# A nanobody interface on a bacterial MmcQ/YjbR protein

The target is a bacterial DNA-binding protein of the MmcQ/YjbR family: MEHPPPAELTDPDLIALRDFALGLPDAVETLPWGERAWGVRKKNFAFFHTGEHGVSLTCKLPESRYAVEHLPYVKPAGYNLGKSGWMTATIPPGEKVPVDELLDWLDESYRAVAPKTLVKALDARET

The starting binder is a nanobody: QVQLVESGGGLVQAGGSLRLSCAASGYTSDLWMMGWFRQAPGKEREGVAAMDLLNDVPLYADSVKGRFTISRDKGKNTVYLQMDSLKPEDTATYYCAAARPDDSDEEDYHWGQGTQVTVSS

Computed backbone of the complex, before any changes:
Amino acid sequence: MEHPPPAELTDPDLIALRDFALGLPDAVETLPWGERAWGVRKKNFAFFHTGEHGVSLTCKLPESRYAVEHLPYVKPAGYNLGKSGWMTATIPPGEKVPVDELLDWLDESYRAVAPKTLVKALDARET
Amino acid sequence: QVQLVESGGGLVQAGGSLRLSCAASGYTSDLWMMGWFRQAPGKEREGVAAMDLLNDVPLYADSVKGRFTISRDKGKNTVYLQMDSLKPEDTATYYCAAARPDDSDEEDYHWGQGTQVTVSS
């Protein structure tokens, strides 16, 4: 490992986000440059960063992107990635993390990225 | 397809400086990272510095932090690596790399052909 591992998560809201993401079928965490990326079958569906400046989560939102862009903590990801539906939420230190909204982001992004067979497996968990 | 062209390598004495450039062309609208990896003979390839295009922040390996500075021209698909206080241990072939969000493995990144940096005593 060329980078130190990311800081351990202690905020229950952030733990809930990670646990939900890694609970999705075949989801794995990788640590590019020591930062958390959550992926399935070699494709990333989320990028999660914590640091002195707060928390950010980046997800692919093909269905929700135009609705969520009006939220004060949301911007299109990068200059070009917003055109592909990637959106970034940034929550400054001390501000409430909108966990319910961000769990919806993880679900939508996973469904947009994962193979259809795994999406069907996820749907079957509801029965 | 994304194509990456590196330039700026060369021979320099220890303590010296070099500036590398990487220009990306082709389909570049879907990149989350552009950056630099290096490989010395007999060693594994290692990350040096990258621009996180999602958050627009630089990322550095610990071994170069404080000596190297990565930057990007937002008007162009170009990243730069300013390498200061160079040491003989920095001698390597430097490769530009770019990754789409889908590219979770380094072997699937888009790679340049490399530029040699040699730091003499």

The site spans the target's strand residues Phe47, Thr58 and Trp86, nearby Leu81, and loops carrying Trp33, Glu35 and Lys42. All structures and binding effects here are computed, and none has been tested experimentally.

Numbering is sequential along each chain, without an antibody scheme. Every mutation is in the binder, and each variant is compared with its parent, the best design so far.

## The three CDR loops

Binder Trp32, in CDR1, rests on target Pro32 and Phe47, while Asp102, in CDR3, lies against target Lys43. Suppose Trp32→Pro/Asp102→Glu were present. Would the nanobody become a poorer binder?

Prediction: Yes, far poorer. No reliable bound structure emerges. Losing the broad indole ring is a plausible cause, though the mutations cannot be separated.

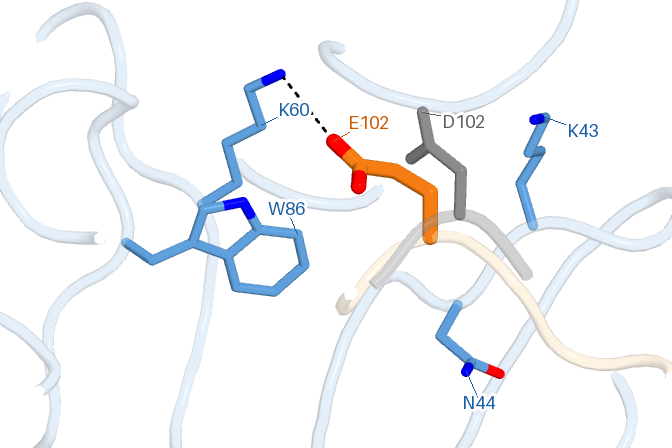
Asp102→Glu near target Lys43, Asn44 and Lys60, with the old side chain gray, the new one orange and target residues blue. Here and below, any dashes link polar atoms that lie close in one sampled model; the discussion ignores those that don't recur across predictions.

In CDR3, Asp103 grazes target Lys42 and Asn44, and Asp105 forms a salt bridge with that lysine. Does Asp103→Ser/Asp105→Phe strengthen the binder's hold?

Prediction: No, binding stays roughly where it was. Phe105 still lies against the lysine, and binder Ser104 gains hydrogen bonds to target Lys43 and Asn44. The salt bridge appears replaceable.

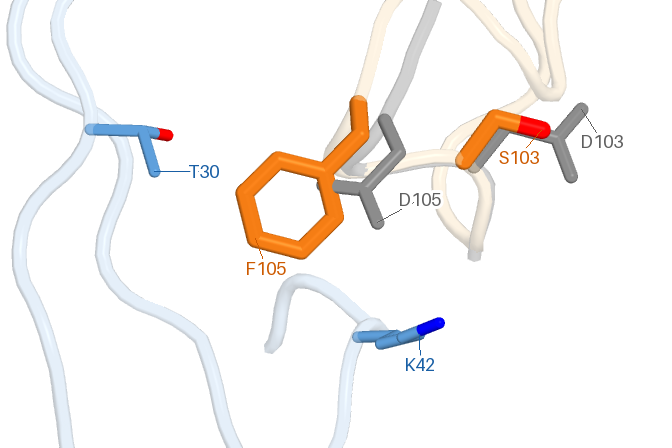
Asp103→Ser/Asp105→Phe with target Thr30 and Lys42.

In CDR2, Asn55 hydrogen-bonds to target Ser56, and Leu59 touches target Trp33 and Glu35. What's the likely effect of Asn55→Glu/Leu59→Tyr?

Prediction: Likely a large loss in binding. Glu55 keeps the serine bond and Tyr59 adds one to target Glu35, but binder Asp30 and Tyr60 lose theirs. Another negative charge near target Glu35 may be unwelcome.

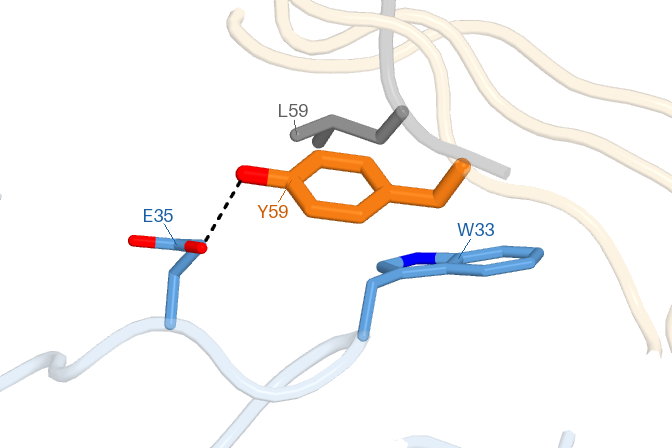
Leu59→Tyr with target Trp33 and Glu35.

Binder Asp30 hydrogen-bonds to target Ser84, and Asp105 pairs with target Lys42. Should Asp30→Trp/Asp105→Gly be considered a gain-of-binding variant?

Prediction: No, it loses binding heavily, and the model finds no convincing placement. Since Asp105 could be replaced earlier, tryptophan's bulk or glycine's flexibility seems likelier to blame than the missing salt bridge.

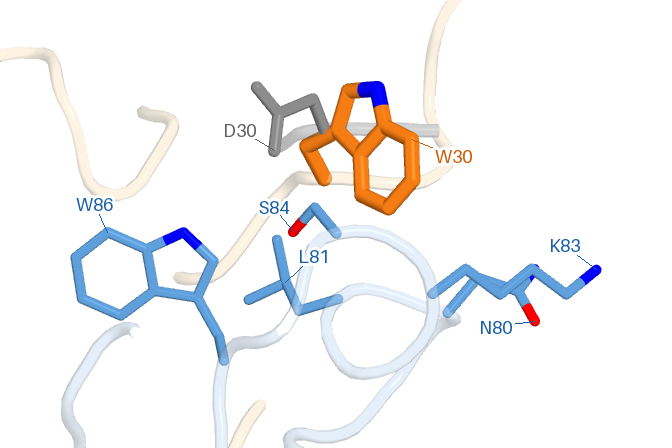
Asp30→Trp near target Asn80, Leu81 and Ser84.

Binder Asp52 sits near the similarly charged target Glu35, and Asp102 touches target Lys43. Suppose Asp52→Tyr/Asp102→Glu were present. Would binding suffer?

Prediction: Yes, severely. Removing a repulsion sounds helpful, but no dependable complex results, leaving no contacts to explain the loss.

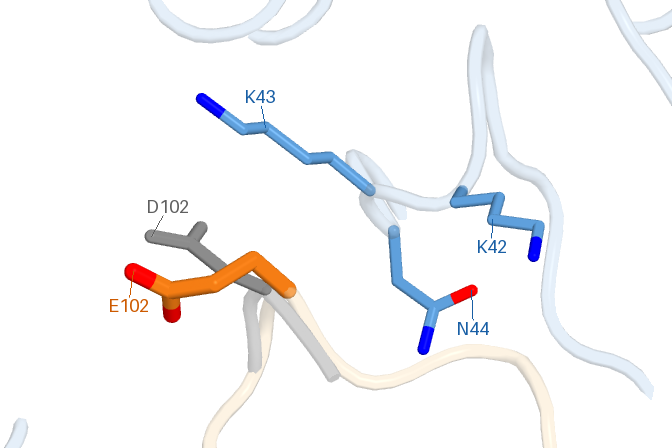
Asp102→Glu with target Lys42, Lys43 and Asn44.

## The sheet face and its neighboring loops

Binder Asn55 bonds to target Ser56. Pro101, in CDR3, nestles against target Phe47, Leu81 and Trp86, and its backbone bonds to target Asn44. Does Asn55→Arg/Pro101→Val strengthen binding?

Prediction: Yes, it does, and this variant becomes the parent. Arg55 lies against target His49 and hydrogen-bonds to it, while Val101 keeps the hydrophobic contacts. Arginine's reach and positive charge may suit this area, and valine the nonpolar patch, but neither is tested alone.

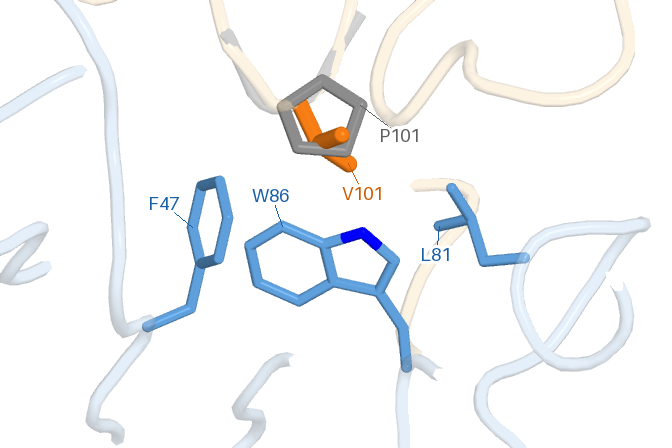
Pro101→Val with target Phe47, Leu81 and Trp86.

Leu31, in CDR1, only brushes target Tyr79 and Leu81, and Tyr109, in CDR3, brushes target Pro32. What's the likely effect of Leu31→Ile/Tyr109→Glu?

Prediction: Likely no real change, so the parent stays. The binder shifts, Ile31 remains peripheral, and Glu109 touches and hydrogen-bonds to target Trp33. Lost CDR2 packing may offset that gain.

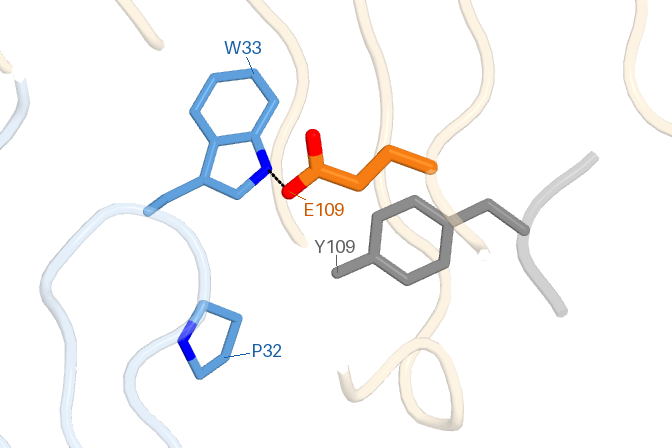
Tyr109→Glu with target Pro32 and Trp33.

In CDR2, Leu53 leans on target Tyr79, and Leu59 on target Trp33 and Glu35. Should Leu53→Val/Leu59→Pro be considered a gain-of-binding variant?

Prediction: No, it loses binding. The binder moves, Val53 meets target Gly78 and Leu81, Pro59 hardly reaches the tryptophan, and Arg55 loses its bond to target His49. The shorter residues may support CDR2 less well.

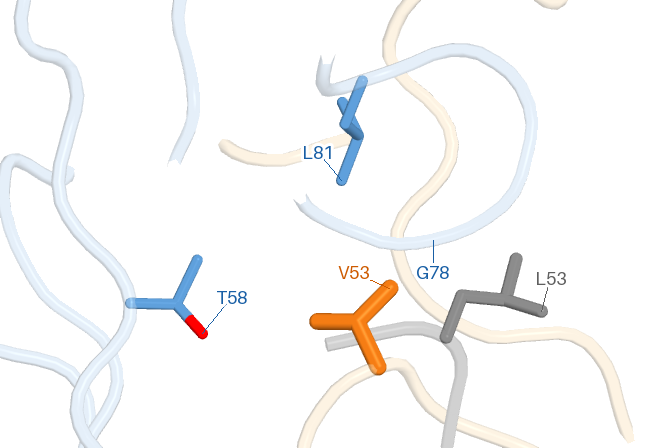
Leu53→Val with target Thr58, Gly78 and Leu81, the old binder superimposed on the new pose.

Binder Leu54 covers target Phe47, Thr58 and Leu81, while Ser104 bonds to the backbone of target Lys42. Suppose Leu54→Thr/Ser104→Asn were present. Would the nanobody become a poorer binder?

Prediction: No, a better one, and both mutations are carried forward. In a shifted pose, Thr54 touches target Thr58 and its backbone bonds to target Thr88. Asn104 hydrogen-bonds to target Thr30 and Asn44, while binder Met33 and Ala97 settle against target Trp33. The gain may come from this overall reseating.

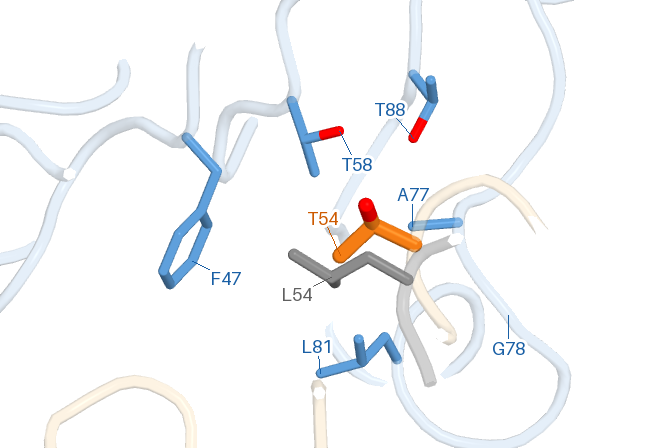
Leu54→Thr with target Phe47, Thr58, Leu81 and Thr88.

Binder Thr54 now meets target Thr58 and Thr88, and Asp103 skims target Pro32. Does Thr54→Met/Asp103→Thr tighten the hold?

Prediction: No, binding stays about the same, and the parent is retained. As the pose shifts, Met54 covers target Phe47, Thr58 and Leu81, and Thr103's backbone bonds to target Asn44. A lost salt bridge between binder Arg55 and target Glu35 may cancel the added packing.

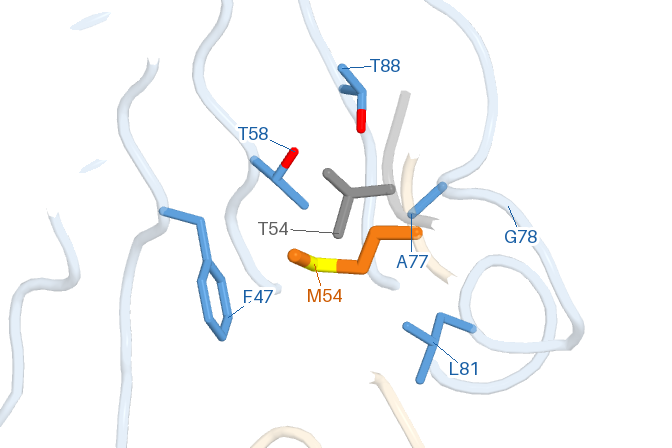
Thr54→Met with target Phe47, Thr58, Gly78 and Leu81.

Binder Trp32 spans target Pro32, Glu35 and Phe47, and Thr54 rests on target Thr58. What's the likely effect of Trp32→Tyr/Thr54→Asn?

Prediction: Likely a loss in binding. Tyr32 keeps only the phenylalanine contact. Asn54 makes a backbone bond with target Gly78 but leaves the threonine. Both changes reduce packing, so either could be responsible.

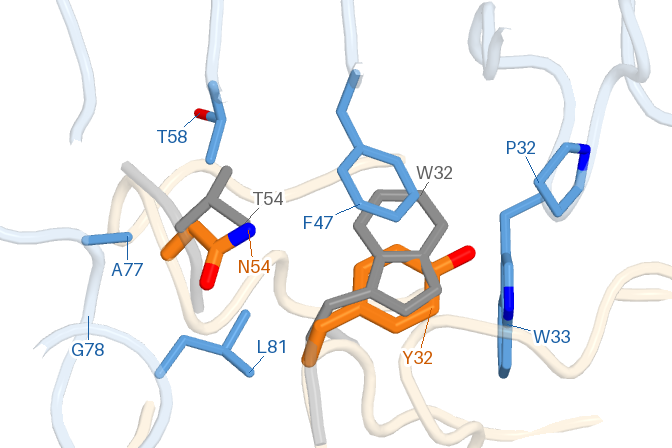
Trp32→Tyr/Thr54→Asn with target Pro32, Phe47, Thr58 and Gly78.

Binder Asp102 touches target Lys43 and bonds to the backbone of target Asn44, while Trp32 has the same three partners. Should Trp32→Tyr/Asp102→Glu be considered a gain-of-binding variant?

Prediction: No, it loses binding, although Glu102 gains a salt bridge with target Lys60. Tyr32 again touches only target Phe47, suggesting that one ring cannot cover what tryptophan does. Glu102 also recurs in weaker variants, however, so it remains suspect.

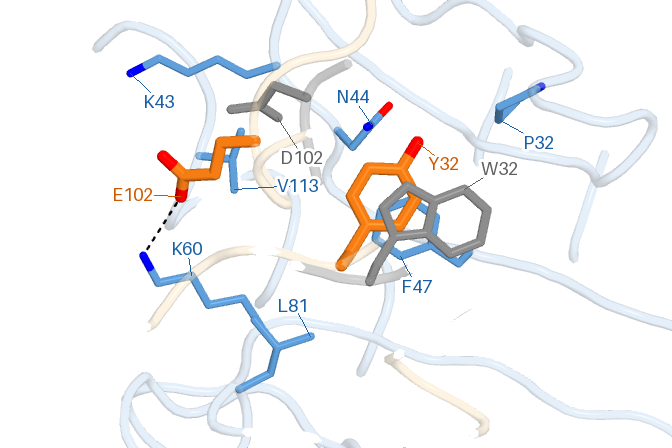
Trp32→Tyr/Asp102→Glu with target Pro32, Lys43, Phe47 and Lys60.

## Around the target's Trp33 and along CDR2

Binder Met33, in CDR1, and Tyr109 both press on target Trp33, and the tyrosine hydrogen-bonds to its side chain and backbone. Suppose Met33→Trp/Tyr109→Met were present. Would the nanobody bind more poorly?

Prediction: Yes, much more poorly. Both replacements touch the target tryptophan, but the hydrogen bonds vanish and binder Ala97 loses contact. Crowding at 33 and lost polarity at 109 are both plausible causes.

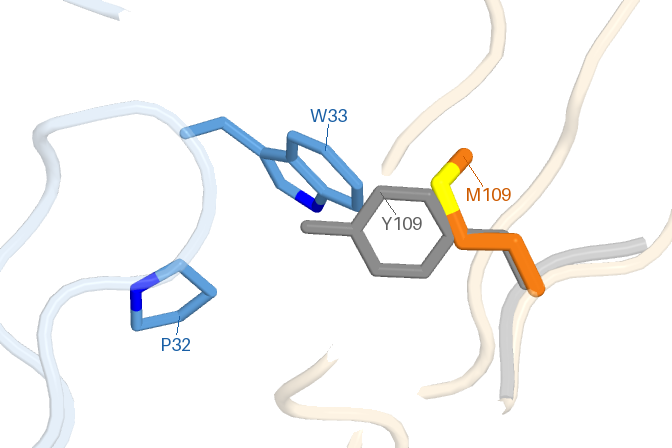
Tyr109→Met with target Pro32 and Trp33.

In CDR1, Thr28's backbone bonds to target Asn80, and Met33 touches target Trp33. Does Thr28→Leu/Met33→Arg strengthen binding?

Prediction: No, binding gets weaker. Leu28 keeps the bond and adds contact with target Tyr79, while Arg33 reaches target Trp33 and Glu35. These contacts do not explain the loss, though partly burying arginine's charge could be costly.

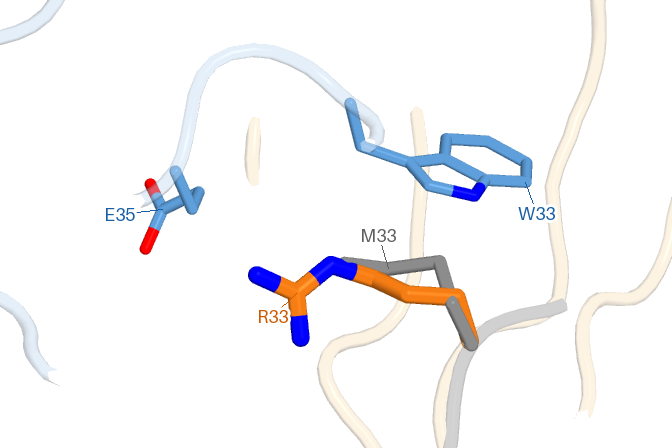
Met33→Arg with target Trp33 and Glu35.

Binder Leu53 shares a backbone hydrogen bond with target Gly78, whereas Glu106, in CDR3, has no lasting target contact. What's the likely effect of Leu53→Val/Glu106→Val?

Prediction: Likely a large loss. Val53 touches target Gly78 and Tyr79 without that bond, and Val106 finds no partner. As in the earlier Val53 variant, the binder shifts and Arg55 loses its bond to target His49, hinting that Leu53 helps position CDR2.

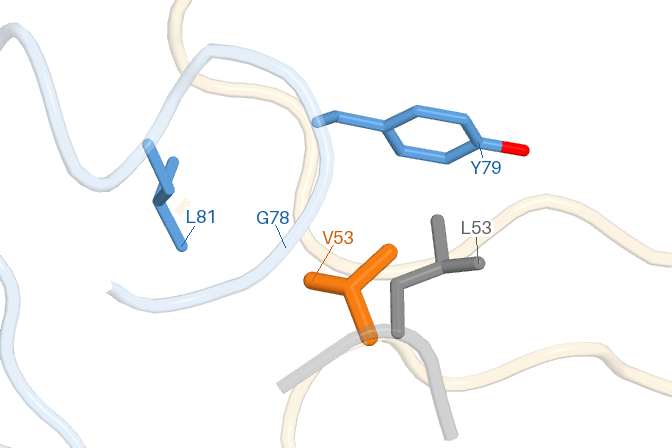
Leu53→Val with target Gly78, Tyr79 and Leu81.

Binder Leu31 grazes target Leu81, and Tyr109 both touches and hydrogen-bonds to target Trp33. Should Leu31→Met/Tyr109→Val be considered a gain-of-binding variant?

Prediction: No, it loses binding by a wide margin. Met31 stays marginal, and Val109 loses steady contact with the target. Because glutamate was tolerated at 109 while both nonpolar replacements accompany losses, a hydrogen bond to the tryptophan probably matters.

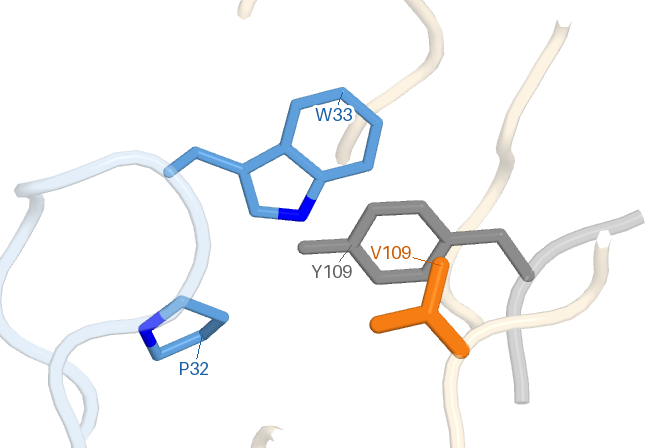
Tyr109→Val with target Pro32 and Trp33.

Binder Met33 lies on target Trp33. Arg55 forms a salt bridge with target Glu35 and hydrogen bonds with target His49 and Ser56. Suppose Met33→Val/Arg55→His were present. Would the nanobody become a poorer binder?

Prediction: No, a better one, which becomes the parent. In a shifted pose, Val33 keeps the tryptophan contact and binder Trp36 adds a backbone bond to it. His55 lies against target Phe47, Phe48, His49, Ser56 and Thr58, bonding to Thr58 and the Phe47 backbone. Its close fit may outweigh the lost salt bridge, though Val33 could share the credit.

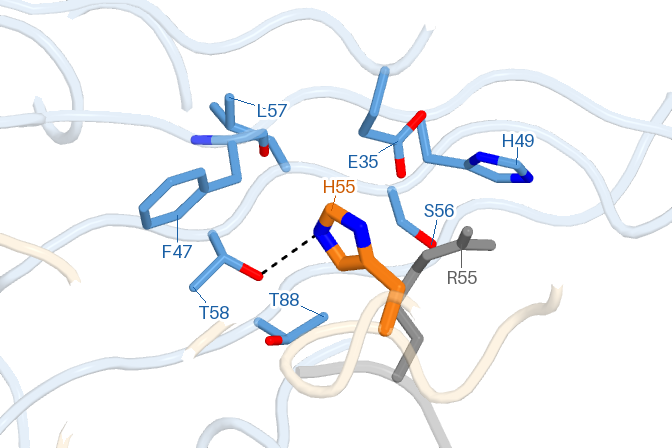
Arg55→His with target Glu35, Phe47, His49, Ser56 and Thr58.

Binder Gly35, in CDR1, scarcely contacts target Trp33, and Ala50, in CDR2, sits against it. Does Gly35→Leu/Ala50→Val strengthen the hold?

Prediction: No, binding gets much weaker. Both larger side chains touch the tryptophan, but binder Trp36 loses its bond to it and Phe37 its packing. They probably fill space that the target's ring needs.

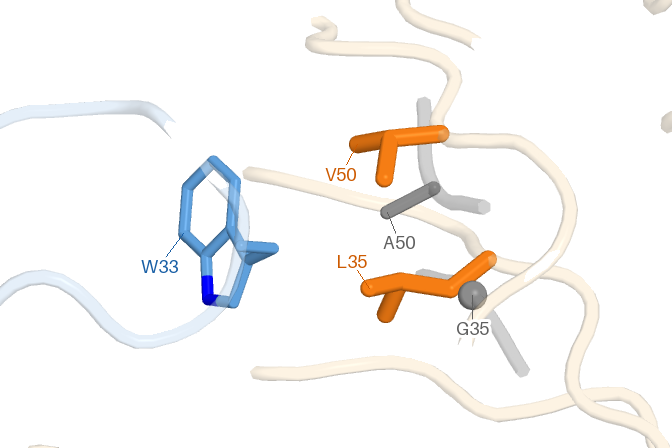
Gly35→Leu/Ala50→Val with target Trp33.

## What this target wants from a binder

The best design carries Met33→Val/Leu54→Thr/Asn55→His/Pro101→Val/Ser104→Asn. It has a confidently modeled interface and is predicted to bind far better than the starting nanobody.

Its sequence is: QVQLVESGGGLVQAGGSLRLSCAASGYTSDLWVMGWFRQAPGKEREGVAAMDLTHDVPLYADSVKGRFTISRDKGKNTVYLQMDSLKPEDTATYYCAAARVDDNDEEDYHWGQGTQVTVSS

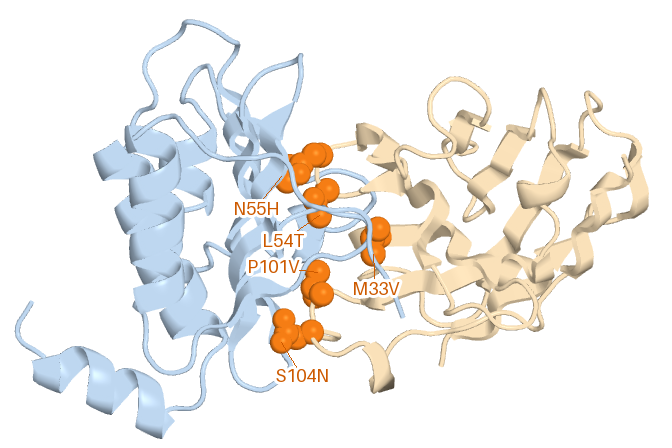
The final complex, with the target pale blue, the binder pale orange and side chains that differ from the start shown as orange spheres.

The predictions favor a roomy, mostly nonpolar pocket for target Trp33, lined by binder Val33, Phe37, Ala50, Leu59 and Ala97. Binder positions 35 and 50 are best kept small, and 33 compact and uncharged. Position 109 appears to prefer a hydrogen-bonding side chain, although it makes no steady contact in the final model.

Around target Phe47, they favor binder Trp32 for broad coverage and Val101 for the hydrophobic patch shared with target Leu81 and Trp86. In CDR2 they favor leucine at 53, threonine or methionine at 54, and histidine at 55, which both packs and hydrogen-bonds against the sheet. In CDR3, Asp102 and Asn104 supply polar side chains beside target Lys42, Lys43 and Asn44.

The predictions disfavor shrinking binder Trp32, crowding the tryptophan pocket, valine at 53, and glutamate at 55 or 102. Salt bridges seem a poor guide here compared with close fit and hydrogen bonding. Because every variant pairs two mutations, these preferences for individual positions remain inferences.